# Fitting a nanobody to the helical face of PTS cellobiose-specific enzyme IIA

How does a protein grip a helix whose surface mixes oily side chains, very small residues and charges? Hydrophobic groups favor burial, while polar groups need new partners when they give up water. That is the problem at this site on PTS cellobiose-specific enzyme IIA, and the binder facing it is a nanobody.

Target sequence: MTVLEEMQGAAFQIIAHAGEARSHYVEAIRLARADDFEAAQQLIEKGEEAFRSIHDLHLSLIQKEAAGEQLPFSLLLIHAEDQMLTTETIHLLAIEMIEMCKKMNTLSK

Starting nanobody: QVQLQESGGGLVQPGGSLRLSCAASGSISGFDFLGWYRQPPGKQREWVATILKSGRLFYADSVKGRFAISRDNAKNTVYLQMNDLKPEDTAVYYCNAVKGLMASWGQGTQVTVSS

Predicted complex (target, then binder):
Amino acid sequence: MTVLEEMQGAAFQIIAHAGEARSHYVEAIRLARADDFEAAQQLIEKGEEAFRSIHDLHLSLIQKEAAGEQLPFSLLLIHAEDQMLTTETIHLLAIEMIEMCKKMNTLSK
Amino acid sequence: QVQLQESGGGLVQPGGSLRLSCAASGSISGFDFLGWYRQPPGKQREWVATILKSGRLFYADSVKGRFAISRDNAKNTVYLQMNDLKPEDTAVYYCNAVKGLMASWGQGTQVTVSS
Repeated sequence: MTVLEEMQGAAFQIIAHAGEARSHYVEAIRLARADDFEAAQQLIEKGEEAFRSIHDLHLSLIQKEAAGEQLPFSLLLIHAEDQMLTTETIHLLAIEMIEMCKKMNTLSK
Repeated sequence: QVQLQESGGGLVQPGGSLRLSCAASGSISGFDFLGWYRQPPGKQREWVATILKSGRLFYADSVKGRFAISRDNAKNTVYLQMNDLKPEDTAVYYCNAVKGLMASWGQGTQVTVSS
């Protein structure tokens, strides 16, 4: 297996799991808007689980470069990095938005 | 959010063939990535094949030359043709679709290759 093929497989898997995590976070916000905070919390946790599955893949590529292996340039891997960063941002915002929904619920009652 | 459902799994002898289907609840023509992944018994899920919106195809080394990913936008379906199956191909096969910031997984279909 070439380094490029290994990088491609890792990138596709990162993109898929990051997308899963983001989908869970967005749906958690929607559940919180419907006052289903228990289900919203469960989806936050599923998103966190999906995101953790990426970490080892990403770390393994960093370790290869740090050990002196020349990794080829890959726009696909750069895209995967963008997906990871975007997912962490959405995670933070989803948590904040759920808390806002809880406050709004108490005020409307 | 698109829903995905895999089908076509089953029990097959080594050297046999199967064709997996992944039916989407909506249009797949705009999806950036469509792919197949598999989870062998006791192992983590691993990438198998991807088709881009452009039609460009990518395969894991372990399946290259034996598996073919394709799509039919009119039927909103992604396929995985699996030929020359081996016991190590035994796994639950999952379909994944990525559009923009969102992705969906199917529920999985079991493929078992044994004599």

Every structure and binding outcome here is computed, and none is measured. Residues are numbered sequentially along each chain, without an antibody numbering scheme. Each candidate is built from and compared with the current lead, the best design so far, and replacements are always in the binder.

## N96W+V98L+L101Q

Problem: In the binder's CDR3 loop, N96, V98 and L101 touch target A16, I15 and R22, respectively. Does N96W+V98L+L101Q weaken binding?

Solution: Yes, predicted binding is weaker, and the starting design stays. W96 reaches target I15 as well as A16, Q101 adds a side-chain hydrogen bond to R22, and L98 only grazes the target. The bulky tryptophan may displace its neighbor from I15, but no single replacement can be blamed.

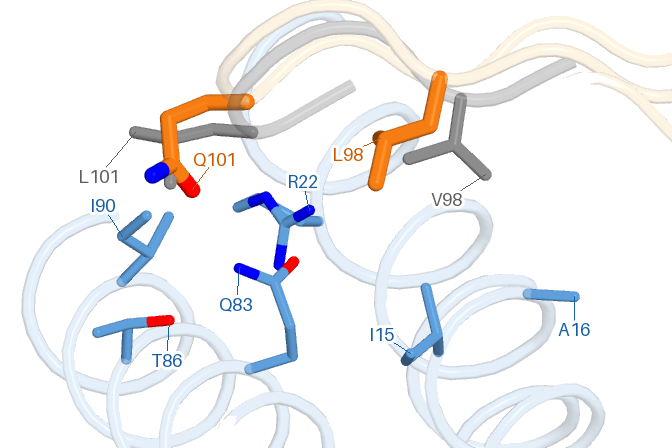
L101Q and V98L near target I15, R22 and Q83, with old side chains gray, new ones orange and target residues blue. Here and below, any dashes link polar atoms that lie close in one sampled model; only those that persist from model to model count as bonds in the text.

## T50I

Problem: T50 in CDR2 rests against target F12. True or false: T50I makes a weaker binder.

Solution: True, modelled binding weakens, and the candidate is set aside. I50 still meets F12, but binder N96 loses contact with target A16. Perhaps the larger side chain nudges the surfaces out of register.

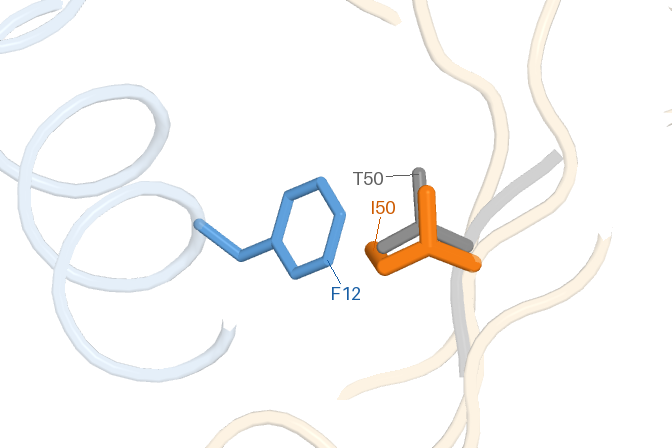
T50I beside target F12.

## N96V

Problem: Binder N96 lies against target A16. How does N96V affect recognition?

Solution: Predicted recognition suffers greatly, so asparagine stays. No reliable bound arrangement emerges, leaving no contacts to explain the loss. Valine branches close to the backbone and lacks a polar amide, and either difference could matter.

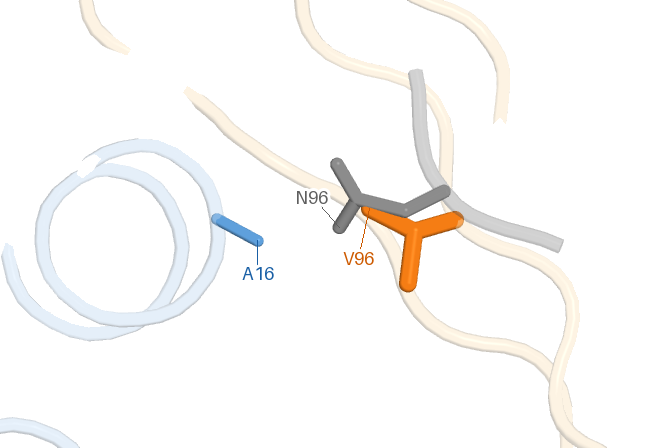
N96V beside target A16.

## L101A

Problem: Binder L101 leans on target R22 and hydrogen-bonds to it through the backbone. Rate L101A as positive, negative or null for affinity.

Solution: Null, most likely, by prediction, and the current lead stands. A101 keeps both interactions, while binder M102 also reaches R22. Most of the leucine side chain appears dispensable.

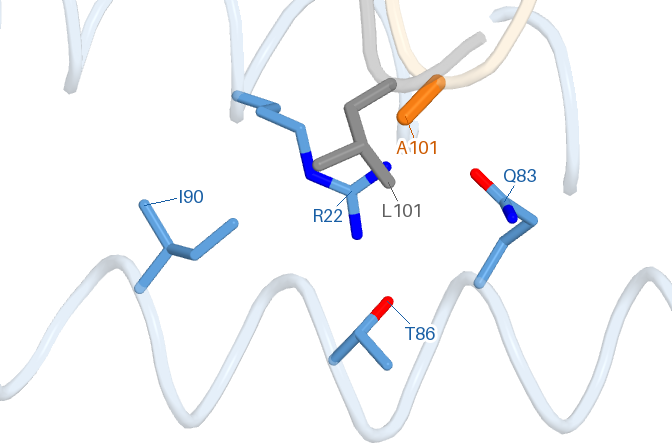
L101A with target R22, Q83, T86 and I90.

## M102F

Problem: M102 in CDR3 covers target S23 and V26. Judge M102F: does binding drop?

Solution: No, predicted binding climbs, and this candidate becomes the current lead. F102 spans target R22, S23 and V26, its rigid ring plausibly covering the helix better than flexible methionine does. Elsewhere, binder D61 gains a hydrogen bond to the backbone of target M1, and binder F33 loses touch with target H79.

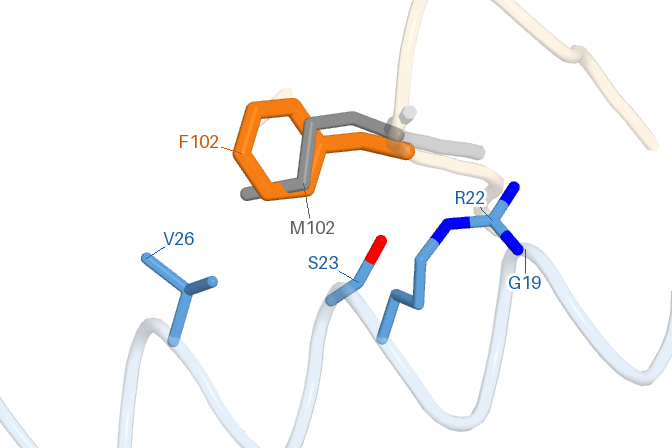
M102F with target G19, R22, S23 and V26.

## F33V+F58T+L101E

Problem: F33 in CDR1 touches target F12 and I15, F58 in CDR2 touches Q8 and F12, and L101 meets R22. Does F33V+F58T+L101E weaken binding?

Solution: Yes, it is computed to be weaker and is discarded. V33 retains only F12, T58 hardly reaches that ring, and binder Y37 loses its hydrogen bond to the F12 backbone. E101 keeps the R22 contacts but shows no salt bridge. Removing both aromatic rings probably uncovers the hydrophobic patch, though the effects are not separated.

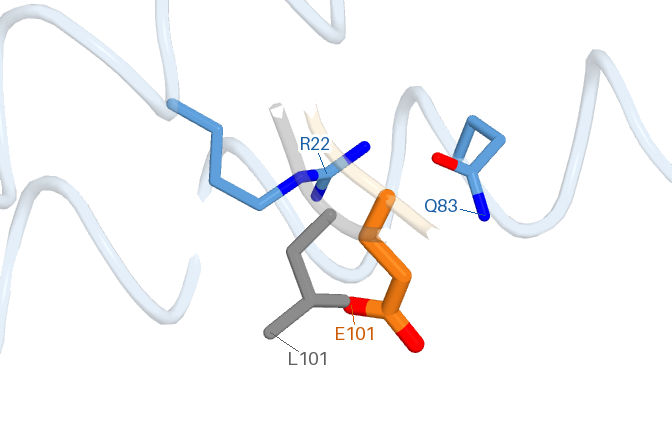
L101E with target R22 and Q83.

## F33Y+A103G

Problem: Binder F33 sits against target F12 and I15. A103 in CDR3 touches target G19, and its backbone hydrogen-bonds to G19 and S23. True or false: F33Y+A103G weakens binding.

Solution: False, predicted binding strengthens, and both replacements enter the current lead. Y33 keeps the ring contacts and adds a hydrogen bond to target H79. G103 preserves the backbone bonds, and binder Y37 settles against F12. The added hydroxyl, the removed methyl or both could be responsible.

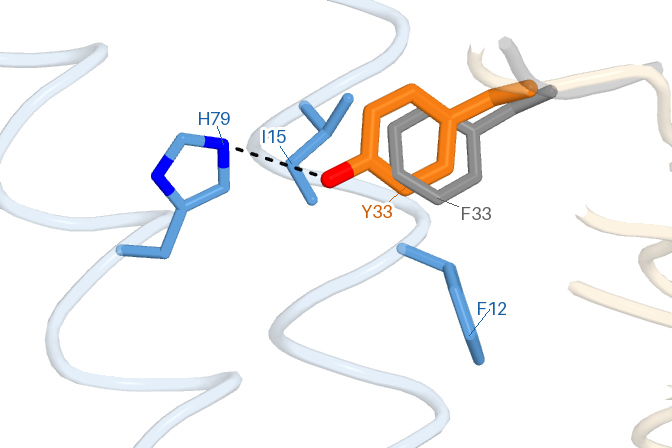
F33Y with target F12, I15 and H79.

## F58Y+N96W

Problem: Binder F58 contacts target Q8 and F12, while N96 contacts A16. What does F58Y+N96W do to recognition?

Solution: Modelled recognition suffers badly, and neither replacement is kept. Both new residues retain the old partners, but binder Y37 trades its packing against F12 for a hydrogen bond to the target's Q13 backbone, and binder D61 leaves target E5. Since every candidate altering N96 has lost ground, tryptophan is the likelier culprit, although tyrosine is not cleared.

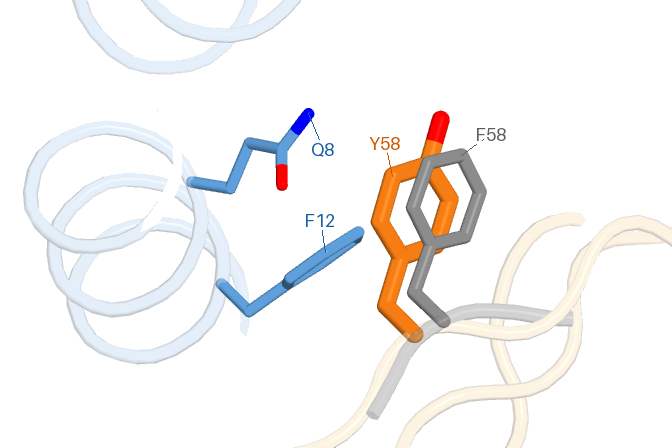
F58Y with target Q8 and F12.

## L101Y

Problem: Binder L101 still holds target R22 by packing and a backbone hydrogen bond. Is L101Y positive, negative or null for affinity?

Solution: The predicted effect is most likely null, so leucine stays. Y101 makes the same contacts. With alanine and tyrosine both tolerated, side-chain size seems to count for little here.

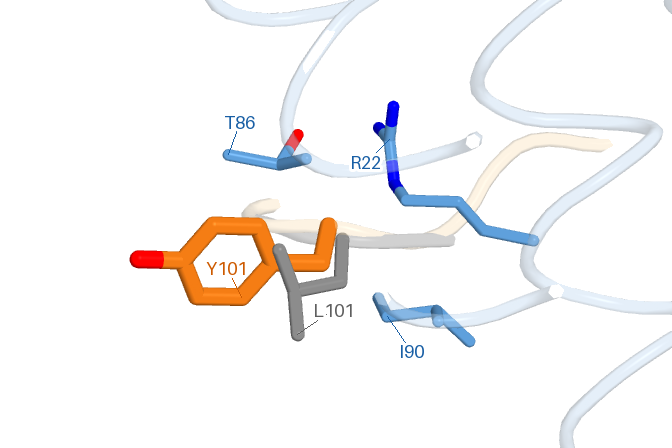
L101Y with target R22, T86 and I90.

## L52F+F58M+L101I

Problem: L52 in CDR2 skims target F12, F58 touches Q8 and F12, and L101 meets R22. Judge L52F+F58M+L101I: does binding drop?

Solution: No, it holds steady in the model, and the current lead remains. F52 engages F12, M58 keeps the old partners, and I101 retains only the backbone bond. Binder K64 loses its salt bridge to target E5, and V98 its contact with target I15. Gains and losses may cancel.

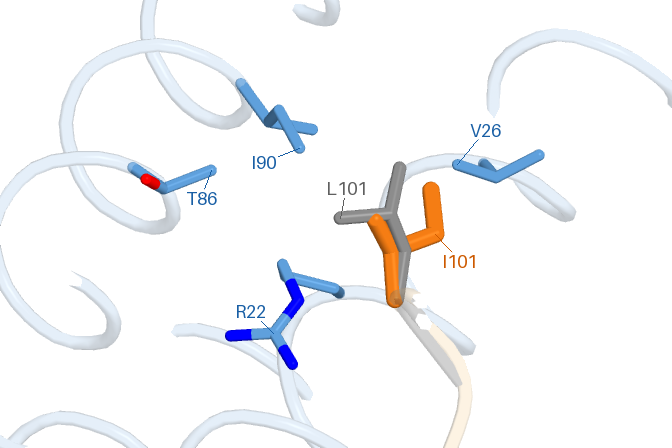
L101I with target R22, V26, T86 and I90.

## L101I+F102W

Problem: Binder L101 adjoins target R22, and F102 lies over S23 and V26. Does L101I+F102W make a weaker binder?

Solution: No, expected binding is essentially unchanged, and the pair is not adopted. I101 keeps the R22 contacts, W102 extends to target R30, and the backbone of binder G100 bonds to R22. Phenylalanine may already supply most of what a ring can offer here.

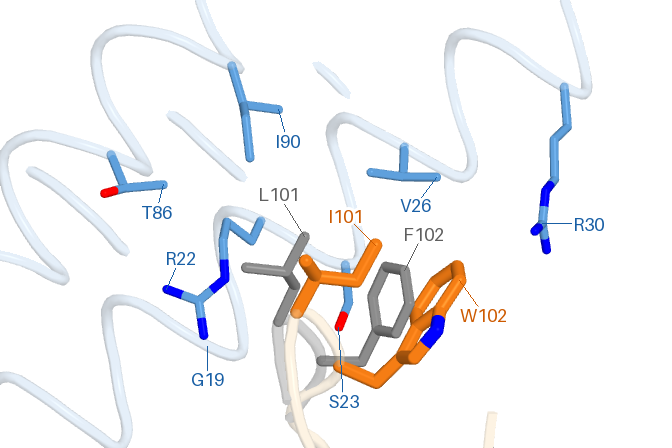
F102W and L101I near target R22, S23, V26 and R30.

## K53R+G100D+L101G

Problem: K53 in CDR2 has no stable target contact. In CDR3, G100 brushes target R22, while L101 rests on it and bonds to it. True or false: K53R+G100D+L101G weakens binding.

Solution: False, it is predicted to bind more strongly and becomes the current lead. R53 still has no lasting partner, D100 only brushes R22, and G101 loses the backbone bond, lightly touching target A18, G19, R22 and Q83. Binder F102 regains contact with R22. These contacts hardly explain the gain, though a more flexible loop or aspartate's attraction to arginine might contribute.

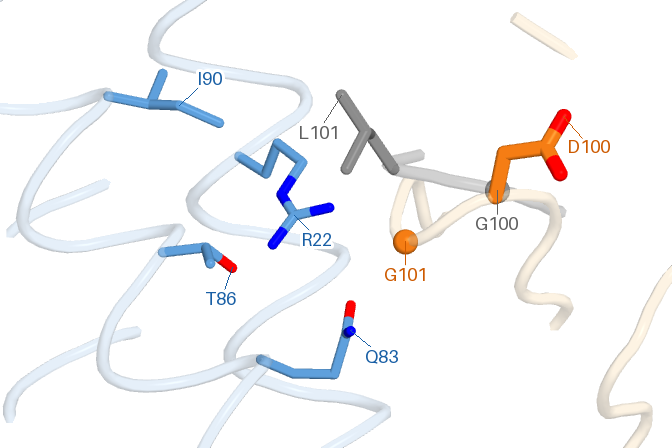
L101G and G100D with target R22, Q83, T86 and I90.

## G30S+F31I+L52I

Problem: G30 and F31 in CDR1 make no persistent target contact, and L52 grazes target F12. How does recognition respond to G30S+F31I+L52I?

Solution: Computed recognition looks much the same, and nothing is carried forward. S30 and I31 remain unengaged. I52 closes on F12 as binder Y37 loses its packing there, possibly an even exchange.

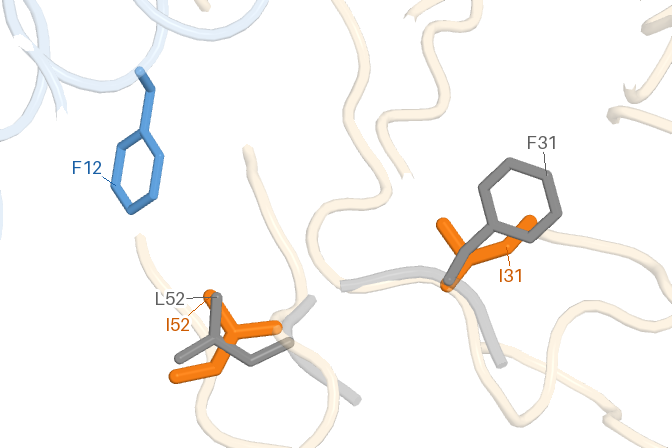
L52I and F31I with target F12.

## Y59L

Problem: Y59 in CDR2 has no regular partner on the target. Rate Y59L as positive, negative or null for affinity.

Solution: Most likely null, according to the prediction, so tyrosine stays. L59 finds no partner either, which suggests that this position lies outside the working interface.

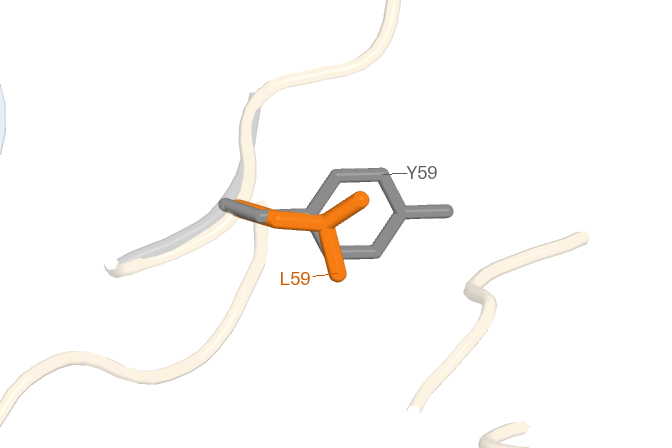
Y59L, with no target residue near enough to draw.

## G30S+L52I

Problem: Binder G30 has no consistent target contact, and L52 just reaches target F12. Judge G30S+L52I: does binding drop?

Solution: No, predicted binding holds, and the current lead is retained. S30 gains no partner, while I52 sits against F12. That extra contact apparently adds little.

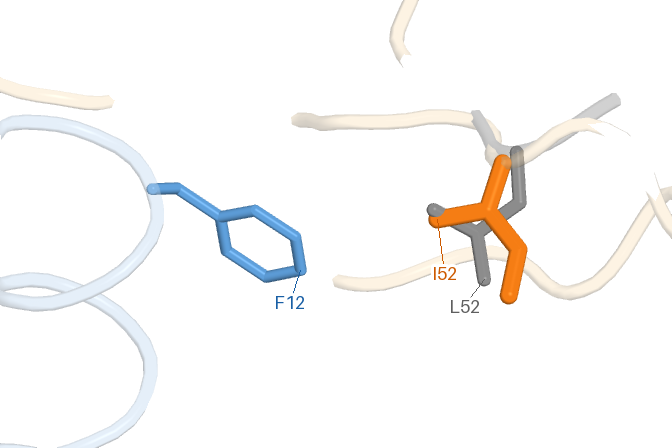
L52I beside target F12.

## L52I

Problem: Binder L52 lies at the fringe of target F12. Does L52I alone weaken binding?

Solution: No, modelled binding is about the same, and leucine stays. I52 again meets F12 more fully, perhaps to little effect because other binder residues already surround the ring.

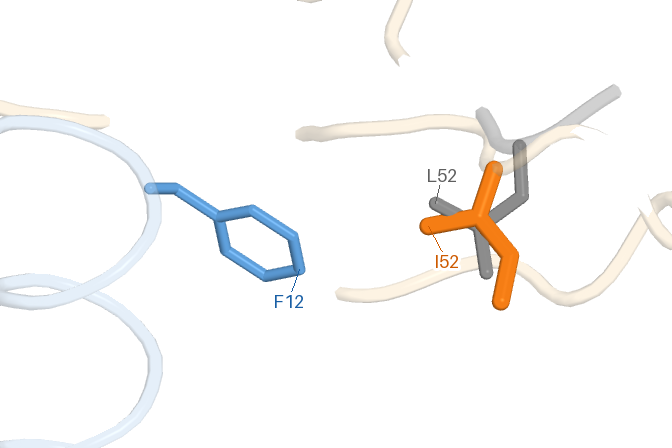
The lone L52I replacement with target F12.

## L52R+Y59F+G103P

Problem: Binder L52 skims target F12, Y59 is unengaged, and the G103 backbone bonds to target G19 and S23. True or false: L52R+Y59F+G103P weakens binding.

Solution: True, predicted binding is far weaker, and the candidate is rejected. No dependable complex emerges to inspect. Proline lacks a backbone amide hydrogen and restricts the chain, so it could disrupt the bonds to the helix, but arginine's charge beside F12 may also hurt.

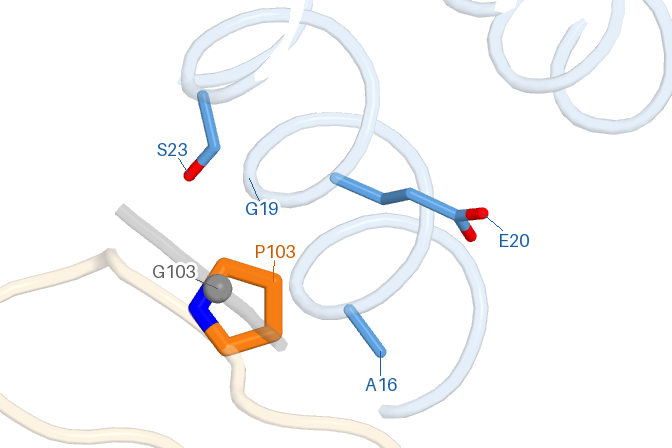
G103P with target A16, G19, E20 and S23.

## L52T+R56E

Problem: In CDR2, L52 lightly touches target F12, and R56 has no settled contact. What is the effect of L52T+R56E on recognition?

Solution: Predicted recognition looks essentially the same, and the current lead stands. Neither new residue holds the target, and binder Y33 loses its hydrogen bond to target H79. That bond therefore seems not to be essential.

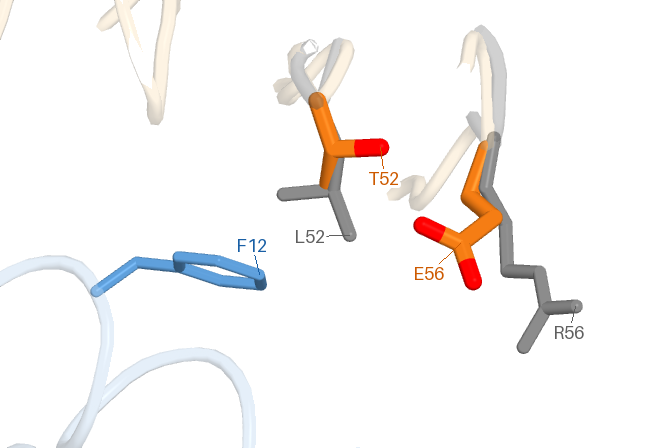
L52T and R56E with target F12.

## What this target wants from a binder

The best design overall carries F33Y+K53R+G100D+L101G+M102F+A103G. It is predicted to bind far better than the starting nanobody, with a confidently modelled interface.

Final sequence: QVQLQESGGGLVQPGGSLRLSCAASGSISGFDYLGWYRQPPGKQREWVATILRSGRLFYADSVKGRFAISRDNAKNTVYLQMNDLKPEDTAVYYCNAVKDGFGSWGQGTQVTVSS

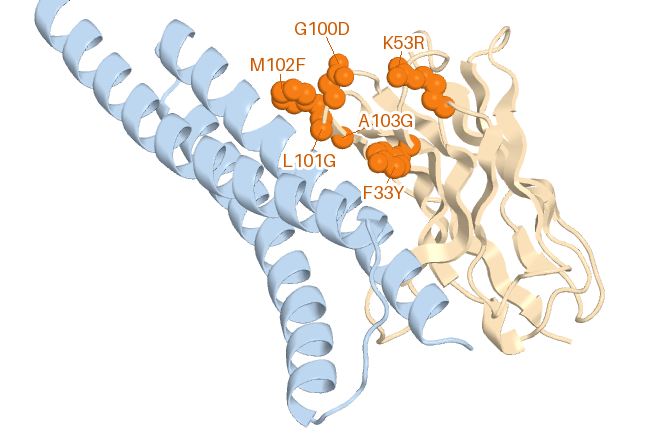
The final complex, with the target pale blue, the binder pale orange and side chains that differ from the start as orange spheres.

The predictions favor a largely aromatic enclosure for target F12, built from binder Y33, Y37, W47, T50 and F58, with Y33 and V98 also covering target I15. The framework supplies much of the interface, including W105, which lies along target A16, H17 and E20. Farther along the helix, they favor an aromatic ring at binder position 102 over target S23 and V26, the only gain traced to a single replacement. Beside it, a small residue at 103 offers its backbone to target G19 and S23.

Binder positions 52 and 101 accept varied side chains, and extra contact there brings no evident reward. The predictions favor keeping threonine at 50 and asparagine at 96, where the more hydrophobic alternatives tried lose ground. On the less direct evidence of combined replacements, they also argue against shrinking positions 33 and 58 together and against proline at 103.